Interviewer: What chemical problem does this site pose for a binder?

Designer: The target is a lipoprotein from Gammaproteobacteria, possibly just one domain of it. The site combines a serine-rich strand, a proline-bearing loop, greasy side chains and charged ones. A nanobody has to cover the nonpolar parts while giving the polar groups partners that make up for lost water. Every structure and every effect on binding that we discuss is computed, not measured.

Interviewer: The target sequence is: MERRAFTSLLCLMLLGFQAQASSTYRCNSRLVSLEATTTEVRSKCGEPASSSLVGYKEVIDDYGYRQEVAVEEWIYGPNHGMLHFLRFEGSRLRGIRSRRGN

The starting nanobody is: QVQLQESGGGLVQPGGSLRLSCAASGDVSTIRLMGWYRQSPGKQRELVATIDKKGNTFHVYSVKGRFTISRENAKNAWYLQMNSLKPEDTGVYYCHAYLRKYSSSWGQGTQVTVSS

Structure prediction before any mutation:
């Protein structure tokens, strides 16, 4: 009569394809999370291997006004076969992506 | 300022090879890291390989063993040797230089098409 199909729940092992995006970055024994400032990341993780301005983004500030903020990309690594891309918007860490290789 | 120009793209059959070149001019001594990126139709631009000033290389897993980044200091040129090409390697390939002091430069891109 009733055979609940739990097998479909295991197919939600969506895990593998999300491994390139993260909410934290570990550098040695330190940890930085989304919303960290460029100052905090530099203090905890040191100078990146490279950094560059990659564009500008329009944001609404705390007072409701349009502002344009710099979008920066910082590269850390390779560390243990991983290269890490940290994206900052207006000096705030908004994205962490990693690529496996070597 | 650094200017980058790619060349060497084209149409090739699966299993074939191409060598892309990236010629740099301007303040080339400011280049700290050179990378090759590609953009396939409908996808975001993605890293393929990097090489730093010391010659250390990094290749993403999907191209490791098939692609090789290199540089020729005397010509201010960087190369991407692409062997065993697959249809999924199709896309526009860009060189990208990370420069000292918070700046970078992109090339205009060269099309690579792998199809039978």
């Amino acid at each position: 009569m009733e055979r609940r199909a739990f097998t479909s729940l295991l197919c939600l092992m969506l895990l593998g394809f999300q491994a390139q995006a993260s909410s934290t970055y570990r550098c040695n024994s330190r940890l930085v999370s989304l919303e960290a400032t460029t100052t905090e990341v530099r203090s905890k993780c040191g100078e990146p291997a490279s950094s560059s301005l990659v564009g500008y983004k329009e944001v609404i500030d705390d007072y409701g006004y349009r502002q344009e903020v710099a979008v920066e990309e910082w590269i850390y690594g390779p560390n243990h076969g991983m290269l890490h891309f940290l994206r900052f918007e207006g000096s705030r860490l908004r994205g962490i992506r990693s690529r496996r290789g070597n | 300022q650094v200017q980058l120009q790619e060349s060497g793209g084209g149409l090739v059959q699966p299993g074939g090879s191409l060598r892309l070149s990236c010629a740099a001019s301007g303040d080339v001594s400011t280049i700290r890291l050179m990378g090759w990126y590609r953009q396939s139709p409908g996808k975001q631009r993605e890293l393929v390989a990097t090489i730093d000033k010391k010659g250390n290389t990094f290749h993403v897993y999907s191209v490791k063993g098939r692609f090789t980044i290199s540089r020729e200091n005397a010509k201010n040129a960087w190369y991407l040797q692409m062997n065993s090409l697959k249809p999924e390697d199709t896309g526009v390939y860009y060189c990208h230089a990370y420069l000292r002091k918070y700046s970078s430069s992109w090339g205009q891109g060269t099309q690579v098409t792998v199809s039978s």

Numbering runs sequentially along each chain, with no antibody scheme. Each design is compared with the template, the best one so far. What happens on changing the binder's arginine 32 to asparagine?

Designer: Arg32, in the CDR1 loop, hydrogen-bonds to the backbone of the target's Ala49. The mutation is predicted to be helpful, and this design becomes the template. Asn32 only grazes the target's Ser50, but in CDR3, Leu99 and Tyr102 gain backbone hydrogen bonds to the target's Ser52, while Tyr102 gives up its bond to Leu53. The shorter side chain may let CDR3 settle differently along that strand.

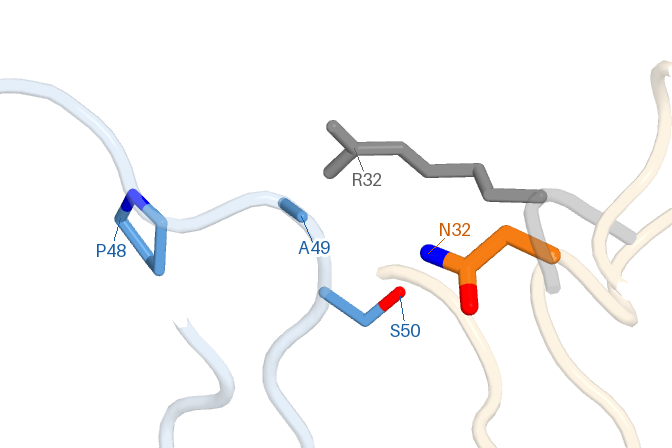
Arginine 32 to asparagine near the target's Ala49 and Ser50, with the old side chain gray, the new one orange and target residues blue. Here and below, any dashes link polar atoms that lie close in one sampled model; the discussion ignores those that don't recur across predictions.

Interviewer: How about tyrosine 98 to lysine with leucine 99 to tyrosine?

Designer: In CDR3, Tyr98 rests against the target's Ser52, Glu73 and Ile75 and hydrogen-bonds to Glu73, while Leu99 has its backbone bond to Ser52. The design ranks far worse, with no reliable binding arrangement. Lysine could in principle pair with glutamate, but it lacks the ring's broad surface. Either mutation could be responsible.

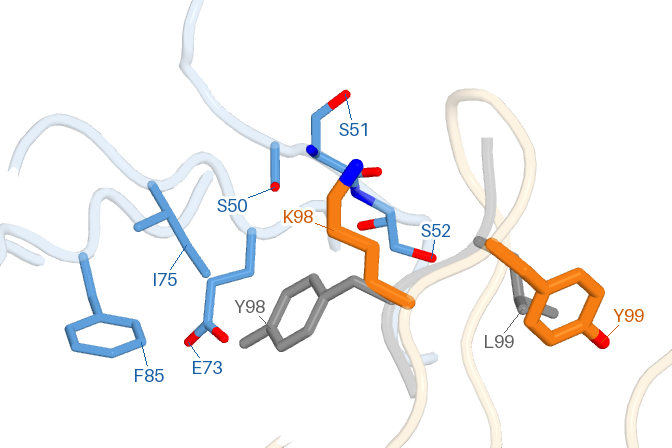
Tyrosine 98 to lysine and leucine 99 to tyrosine, with the target's Ser52, Glu73 and Ile75.

Interviewer: And histidine 96 to asparagine?

Designer: His96, at the base of CDR3, just brushes the target's Val54. Replacing it is predicted to be very harmful, and the complex has no dependable pose. So faint a contact doesn't explain that, though the histidine might support the loop's shape.

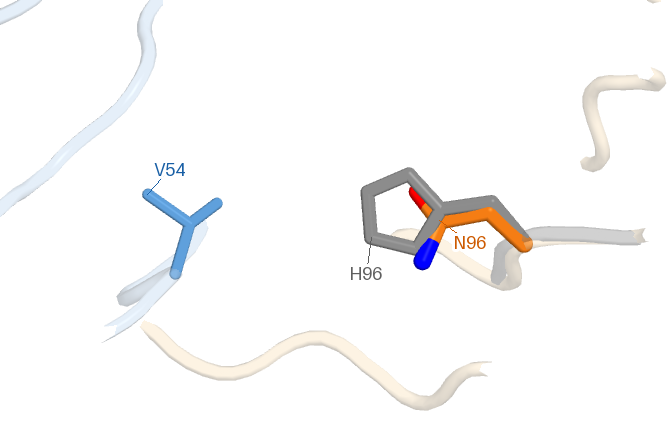
Histidine 96 to asparagine beside the target's Val54.

Interviewer: What about phenylalanine 58 to valine with tyrosine 98 to phenylalanine?

Designer: Phe58, in CDR2, lies against the target's Pro78, Leu83, Gly101 and Asn102, and Tyr98 still has its hydrogen bond to Glu73. This pair ranks much lower, and its placement is uncertain. One mutation removes a ring and the other a hydroxyl, and this design can't separate their costs.

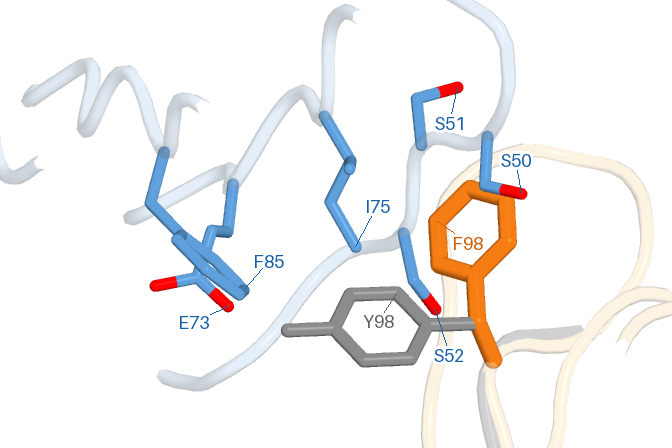
Tyrosine 98 to phenylalanine near the target's Ser52, Glu73 and Ile75.

Interviewer: What does serine 104 to isoleucine do?

Designer: Ser104, in CDR3, bonds through its backbone to the target's Ser52 and Leu53, and its hydroxyl also reaches the Leu53 backbone. Isoleucine is predicted to be very harmful, leaving no convincing pose. A small polar side chain may suit this stretch of loop, whereas isoleucine is branched and has no hydroxyl.

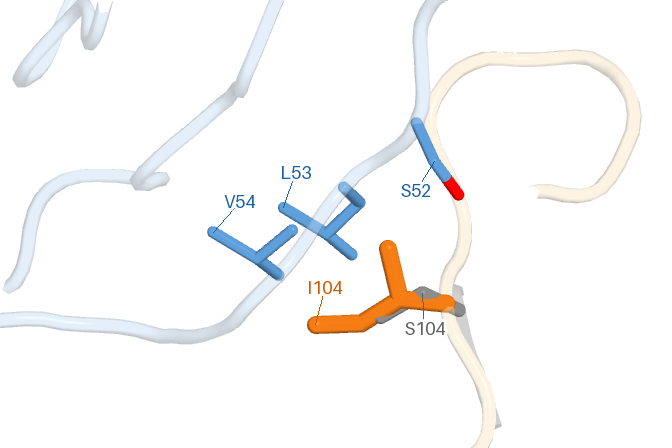
Serine 104 to isoleucine beside the target's Ser52 and Leu53.

Interviewer: And phenylalanine 58 to threonine, by itself?

Designer: That replaces the ring lying between the target's Pro78, Leu83 and chain end. The design ranks far lower and finds no settled position. Threonine is probably too short and polar to cover that patch.

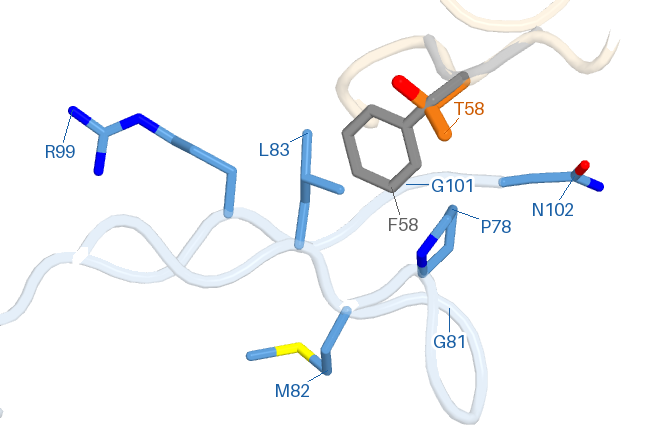
Phenylalanine 58 to threonine among the target's Pro78, Leu83, Gly101 and Asn102.

Interviewer: How does asparagine 32 to glutamate fare with tyrosine 102 to lysine?

Designer: Asn32 skims the target's Ser50, and the binder's Tyr102 makes a backbone bond to Ser52. Together the mutations are predicted to be very harmful, with no trustworthy pose. Both add charge near a run of uncharged serines, which may be costly, but neither is tested alone.

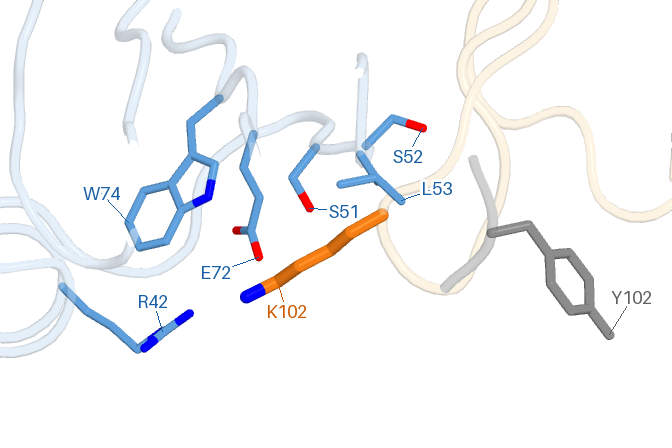
Tyrosine 102 to lysine near the target's Arg42, Ser52 and Glu72.

Interviewer: What about aspartate 52 to asparagine with threonine 57 to asparagine?

Designer: Both are in CDR2. Asp52 has no stable contact, and Thr57 only just reaches the target's Asn102. This design ranks far better and becomes the template. The nanobody shifts, with Asn52 and Asn56 now against the target's Pro78 and Asn57 hydrogen-bonded to Asn102. Phe58 trades Asn102 for Gly81, Leu33 moves from Ser50 to Ala49, and the framework's Leu47 leaves the target's Phe85. A neutral amide may sit against proline more easily than a carboxylate, and the longer side chain at 57 may reach its partner better. The credit belongs to the pair.

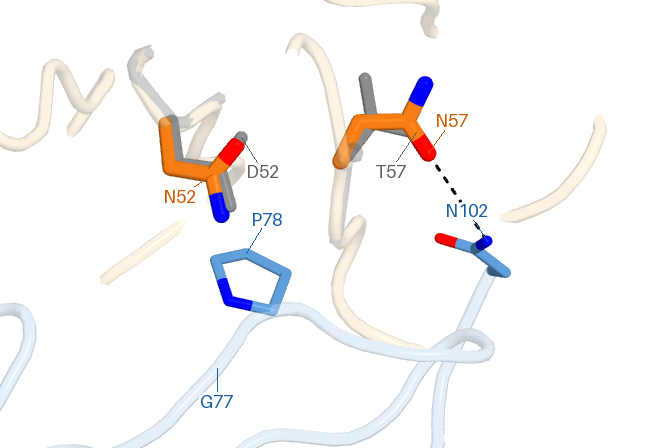
Aspartate 52 to asparagine and threonine 57 to asparagine, with the target's Pro78 and Asn102.

Interviewer: From there, what about asparagine 32 to glycine with histidine 59 to serine?

Designer: Asn32 now grazes the target's Ala49. His59, in CDR2, holds the target's Asn102 through packing and through backbone and side-chain hydrogen bonds. The result ranks much worse, without a reliable pose. Serine may be too short to keep that hold, or glycine may loosen CDR1.

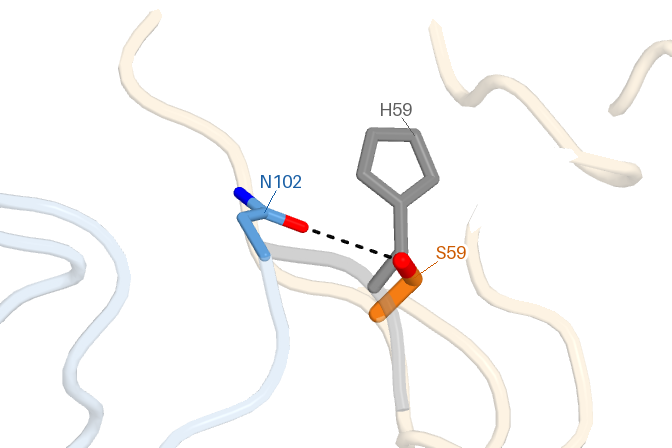
Histidine 59 to serine beside the target's Asn102.

Interviewer: And asparagine 52 to leucine with phenylalanine 58 to tyrosine?

Designer: Asn52 leans on the target's Pro78. Phe58 is now surrounded by Pro78, Gly81, Met82, Leu83 and the stretch from Arg99 to Gly101. The combination is predicted to be very harmful, and no clear pose emerges. An added hydroxyl might not fit that enclosure, or leucine might suit the proline loop poorly.

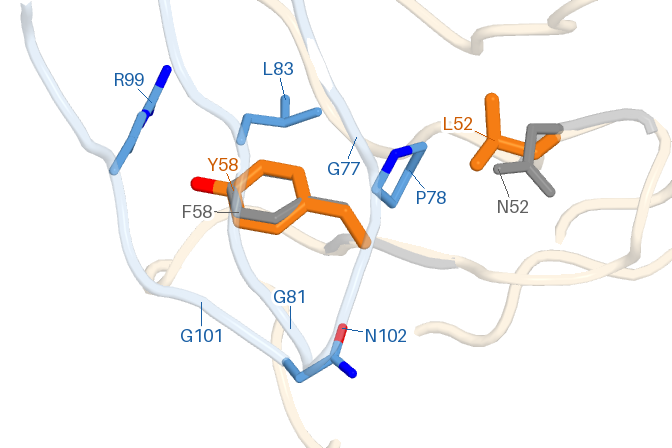
Asparagine 52 to leucine and phenylalanine 58 to tyrosine, near the target's Pro78, Leu83 and Arg99.

Interviewer: What comes of asparagine 56 to aspartate?

Designer: Asn56, in CDR2, also touches the target's Pro78. The mutation is predicted to be harmless, ranking about level, so the template keeps asparagine. Asp56 makes the same contact. The two have nearly the same shape, which seems to matter more here than charge.

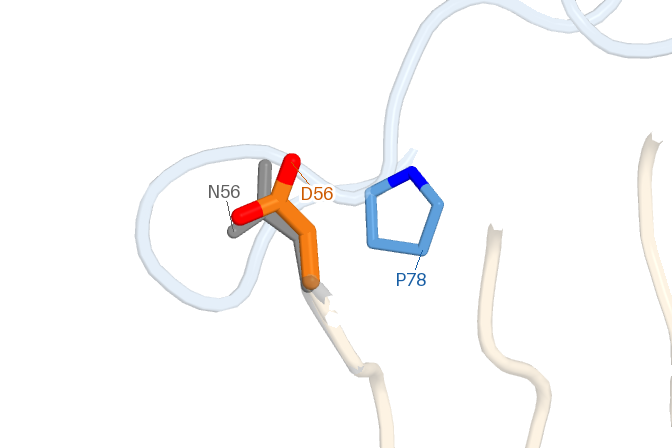
Asparagine 56 to aspartate beside the target's Pro78.

Interviewer: And leucine 33 to methionine?

Designer: Leu33, in CDR1, sits against the target's Ala49. With methionine the design ranks far lower. Met33 meets Ser50 instead, and the nanobody shifts, restoring older contacts such as Leu47 with the target's Phe85. Asn52 and Asn56 lose Pro78, and Asn57 loses its bond to Asn102. The longer side chain may favor a placement that draws CDR2 away from those partners.

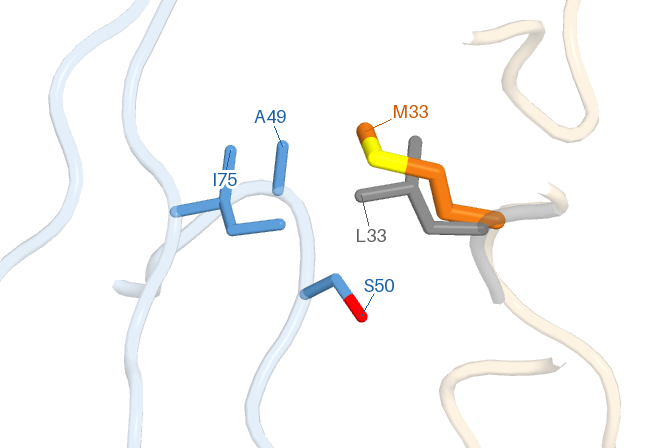
Leucine 33 to methionine near the target's Ala49 and Ser50.

Interviewer: How about lysine 53 to asparagine with asparagine 57 back to threonine?

Designer: Lys53, in CDR2, has no lasting contact, while Asn57 bonds to the target's Asn102 through its side chain. This design ranks worse. Asn53 has no steady partner either, and Thr57 bonds to Asn102 through its backbone. Asn52 gains a bond to the Pro78 backbone, but Phe58 loses Gly81, and Tyr98 loses the Ala49 contact and Ser51 backbone bond it has in the template. That fits a useful role for Asn57, although the mutation at 53 clouds the comparison.

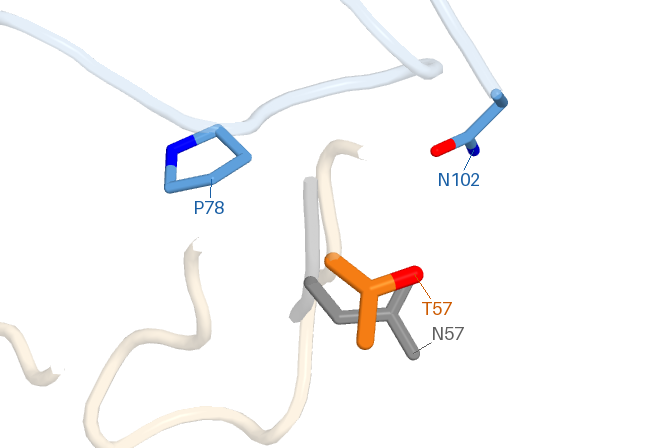
Asparagine 57 to threonine, with the target's Pro78 and Asn102.

Interviewer: What about asparagine 52 to lysine with tyrosine 98 to threonine?

Designer: Asn52 rests on the target's Pro78. Tyr98 lies along Ala49, Ser50 and Ser51, hydrogen-bonding to both the backbone and side chain of Ser51. The pair is predicted to be very harmful, with no credible pose. Threonine keeps a hydroxyl without tyrosine's reach, and lysine brings length and charge to the proline loop. Either could account for it.

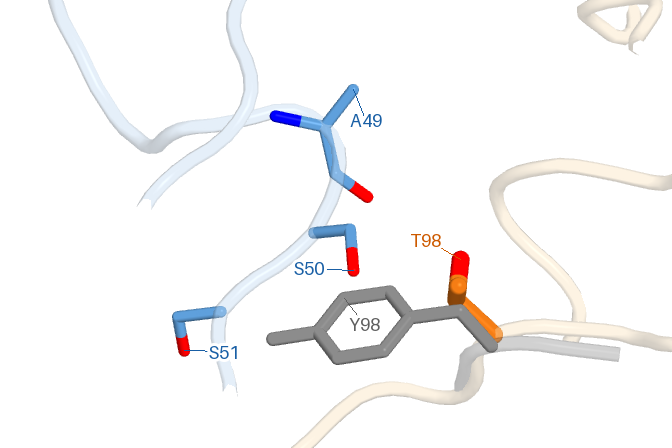
Tyrosine 98 to threonine beside the target's Ala49, Ser50 and Ser51.

Interviewer: And threonine 30 to serine?

Designer: Thr30, in CDR1, makes no consistent contact with the target. Serine ranks lower. It makes none either, yet Tyr98 loses its hydrogen bonds to the target's Ser51, while Leu33 picks up Pro78. The effect looks indirect, perhaps through how the loops sit together.

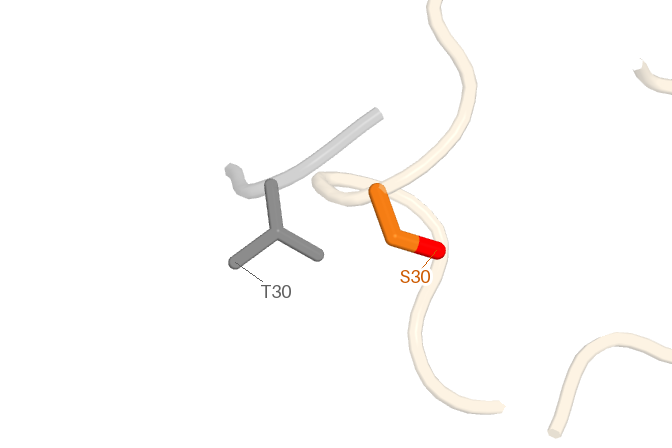
Threonine 30 to serine, with no target residue close enough to draw.

Interviewer: What does tyrosine 98 to aspartate do?

Designer: It replaces the ring that runs along the target's Ala49 to Ser51 and bonds to Ser51. The design ranks far worse and can't be placed with confidence. A short, charged side chain probably can't supply either the flat surface or the distant hydroxyl, in keeping with the other designs that alter this position.

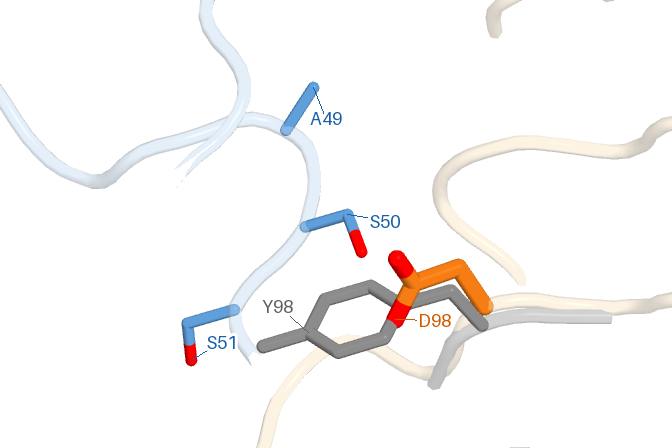
Tyrosine 98 to aspartate beside the target's Ala49, Ser50 and Ser51.

Interviewer: And serine 104 to glycine?

Designer: In the current template, Ser104 has no steady hold on the target. Glycine is predicted to be very harmful. It gains a backbone bond to the target's Ser52, but the nanobody shifts, and Asn52, Asn56 and Asn57 lose their contacts with Pro78 and Asn102, much as with Met33. Since both larger and smaller replacements rank lower, serine may help set the shape of CDR3.

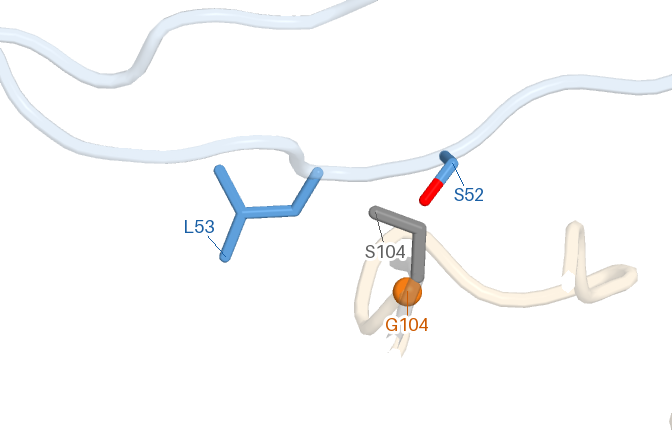
Serine 104 to glycine near the target's Ser52 and Leu53.

Interviewer: How does threonine 50 to tyrosine fare with asparagine 52 to histidine?

Designer: The binder's Thr50, in CDR2, touches the target's Pro78 and Leu83, and Asn52 touches Pro78. The design ranks much lower, with no well-defined pose. Putting rings at both positions may crowd the proline, though I can't assign that to either mutation.

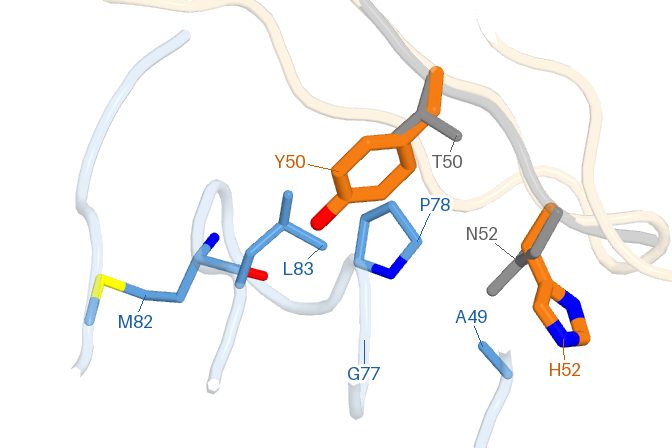
Threonine 50 to tyrosine and asparagine 52 to histidine, near the target's Pro78 and Leu83.

Interviewer: And phenylalanine 58 to leucine?

Designer: Phe58 spans the gap from the target's Pro78 and Leu83 to Arg99, Arg100 and Gly101. Leucine ranks far worse. It keeps Pro78, Met82 and Leu83 but misses Gly81 and Arg99 to Gly101, and Tyr98 loses its bonds to Ser51. Being hydrophobic apparently isn't enough, and the ring's breadth seems needed to reach both sides.

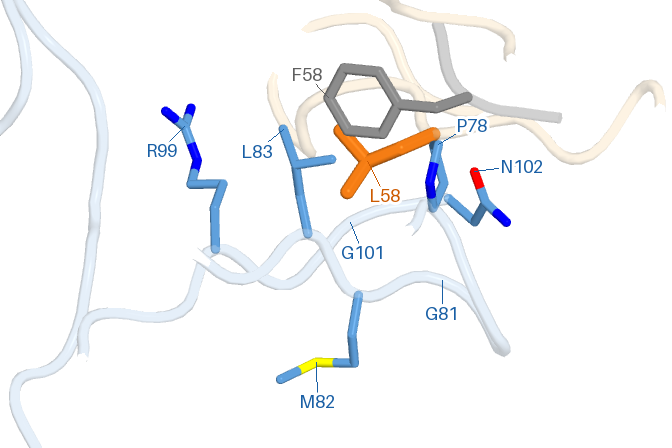
Phenylalanine 58 to leucine among the target's Pro78, Met82, Leu83 and Arg99.

Interviewer: Which design comes out best overall?

Designer: The one carrying arginine 32 to asparagine, aspartate 52 to asparagine and threonine 57 to asparagine. It ranks far higher than the start, though its predicted interface is only moderately confident. Its sequence is: QVQLQESGGGLVQPGGSLRLSCAASGDVSTINLMGWYRQSPGKQRELVATINKKGNNFHVYSVKGRFTISRENAKNAWYLQMNSLKPEDTGVYYCHAYLRKYSSSWGQGTQVTVSS

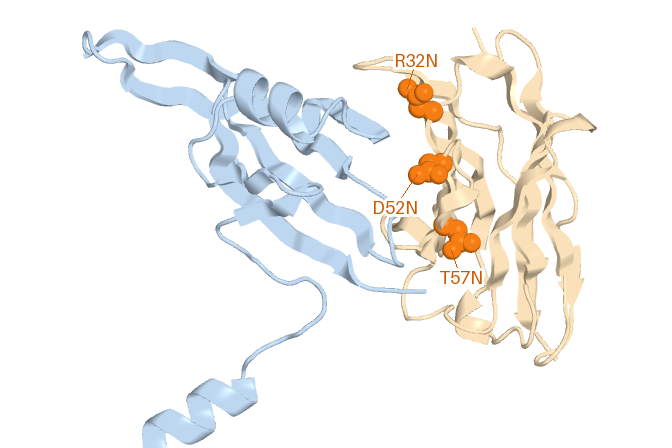
The whole final complex, with the target pale blue, the binder pale orange and side chains that differ from the start as orange spheres.

Interviewer: So what does this target want from a binder?

Designer: The predictions favor two aromatic anchors: Phe58 between the target's proline loop and chain end, and Tyr98 along Ala49 to Ser51, with its hydroxyl available for hydrogen bonding. Around the target's Pro78 they favor compact side chains, namely Thr50, Asn52, and asparagine or aspartate at 56. The target's Asn102 is met by polar partners, Asn57 and His59, with the framework's Lys64 alongside. Support for positions 50, 52, 57 and 59 comes only from paired mutations.

At the edge, the binder's Lys101 and Tyr102 engage the target's Glu72, through a salt bridge and a hydrogen bond respectively, though Lys101 also lies near the like-charged Arg42. The predictions prefer asparagine to arginine at 32, and favor keeping Leu33, Thr30, His96 and Ser104, even where direct contact is slight or absent. They argue against shrinking either anchor, adding bulk around Pro78, or gaining a contact on the serine strand at the price of CDR2's hold on Pro78 and Asn102.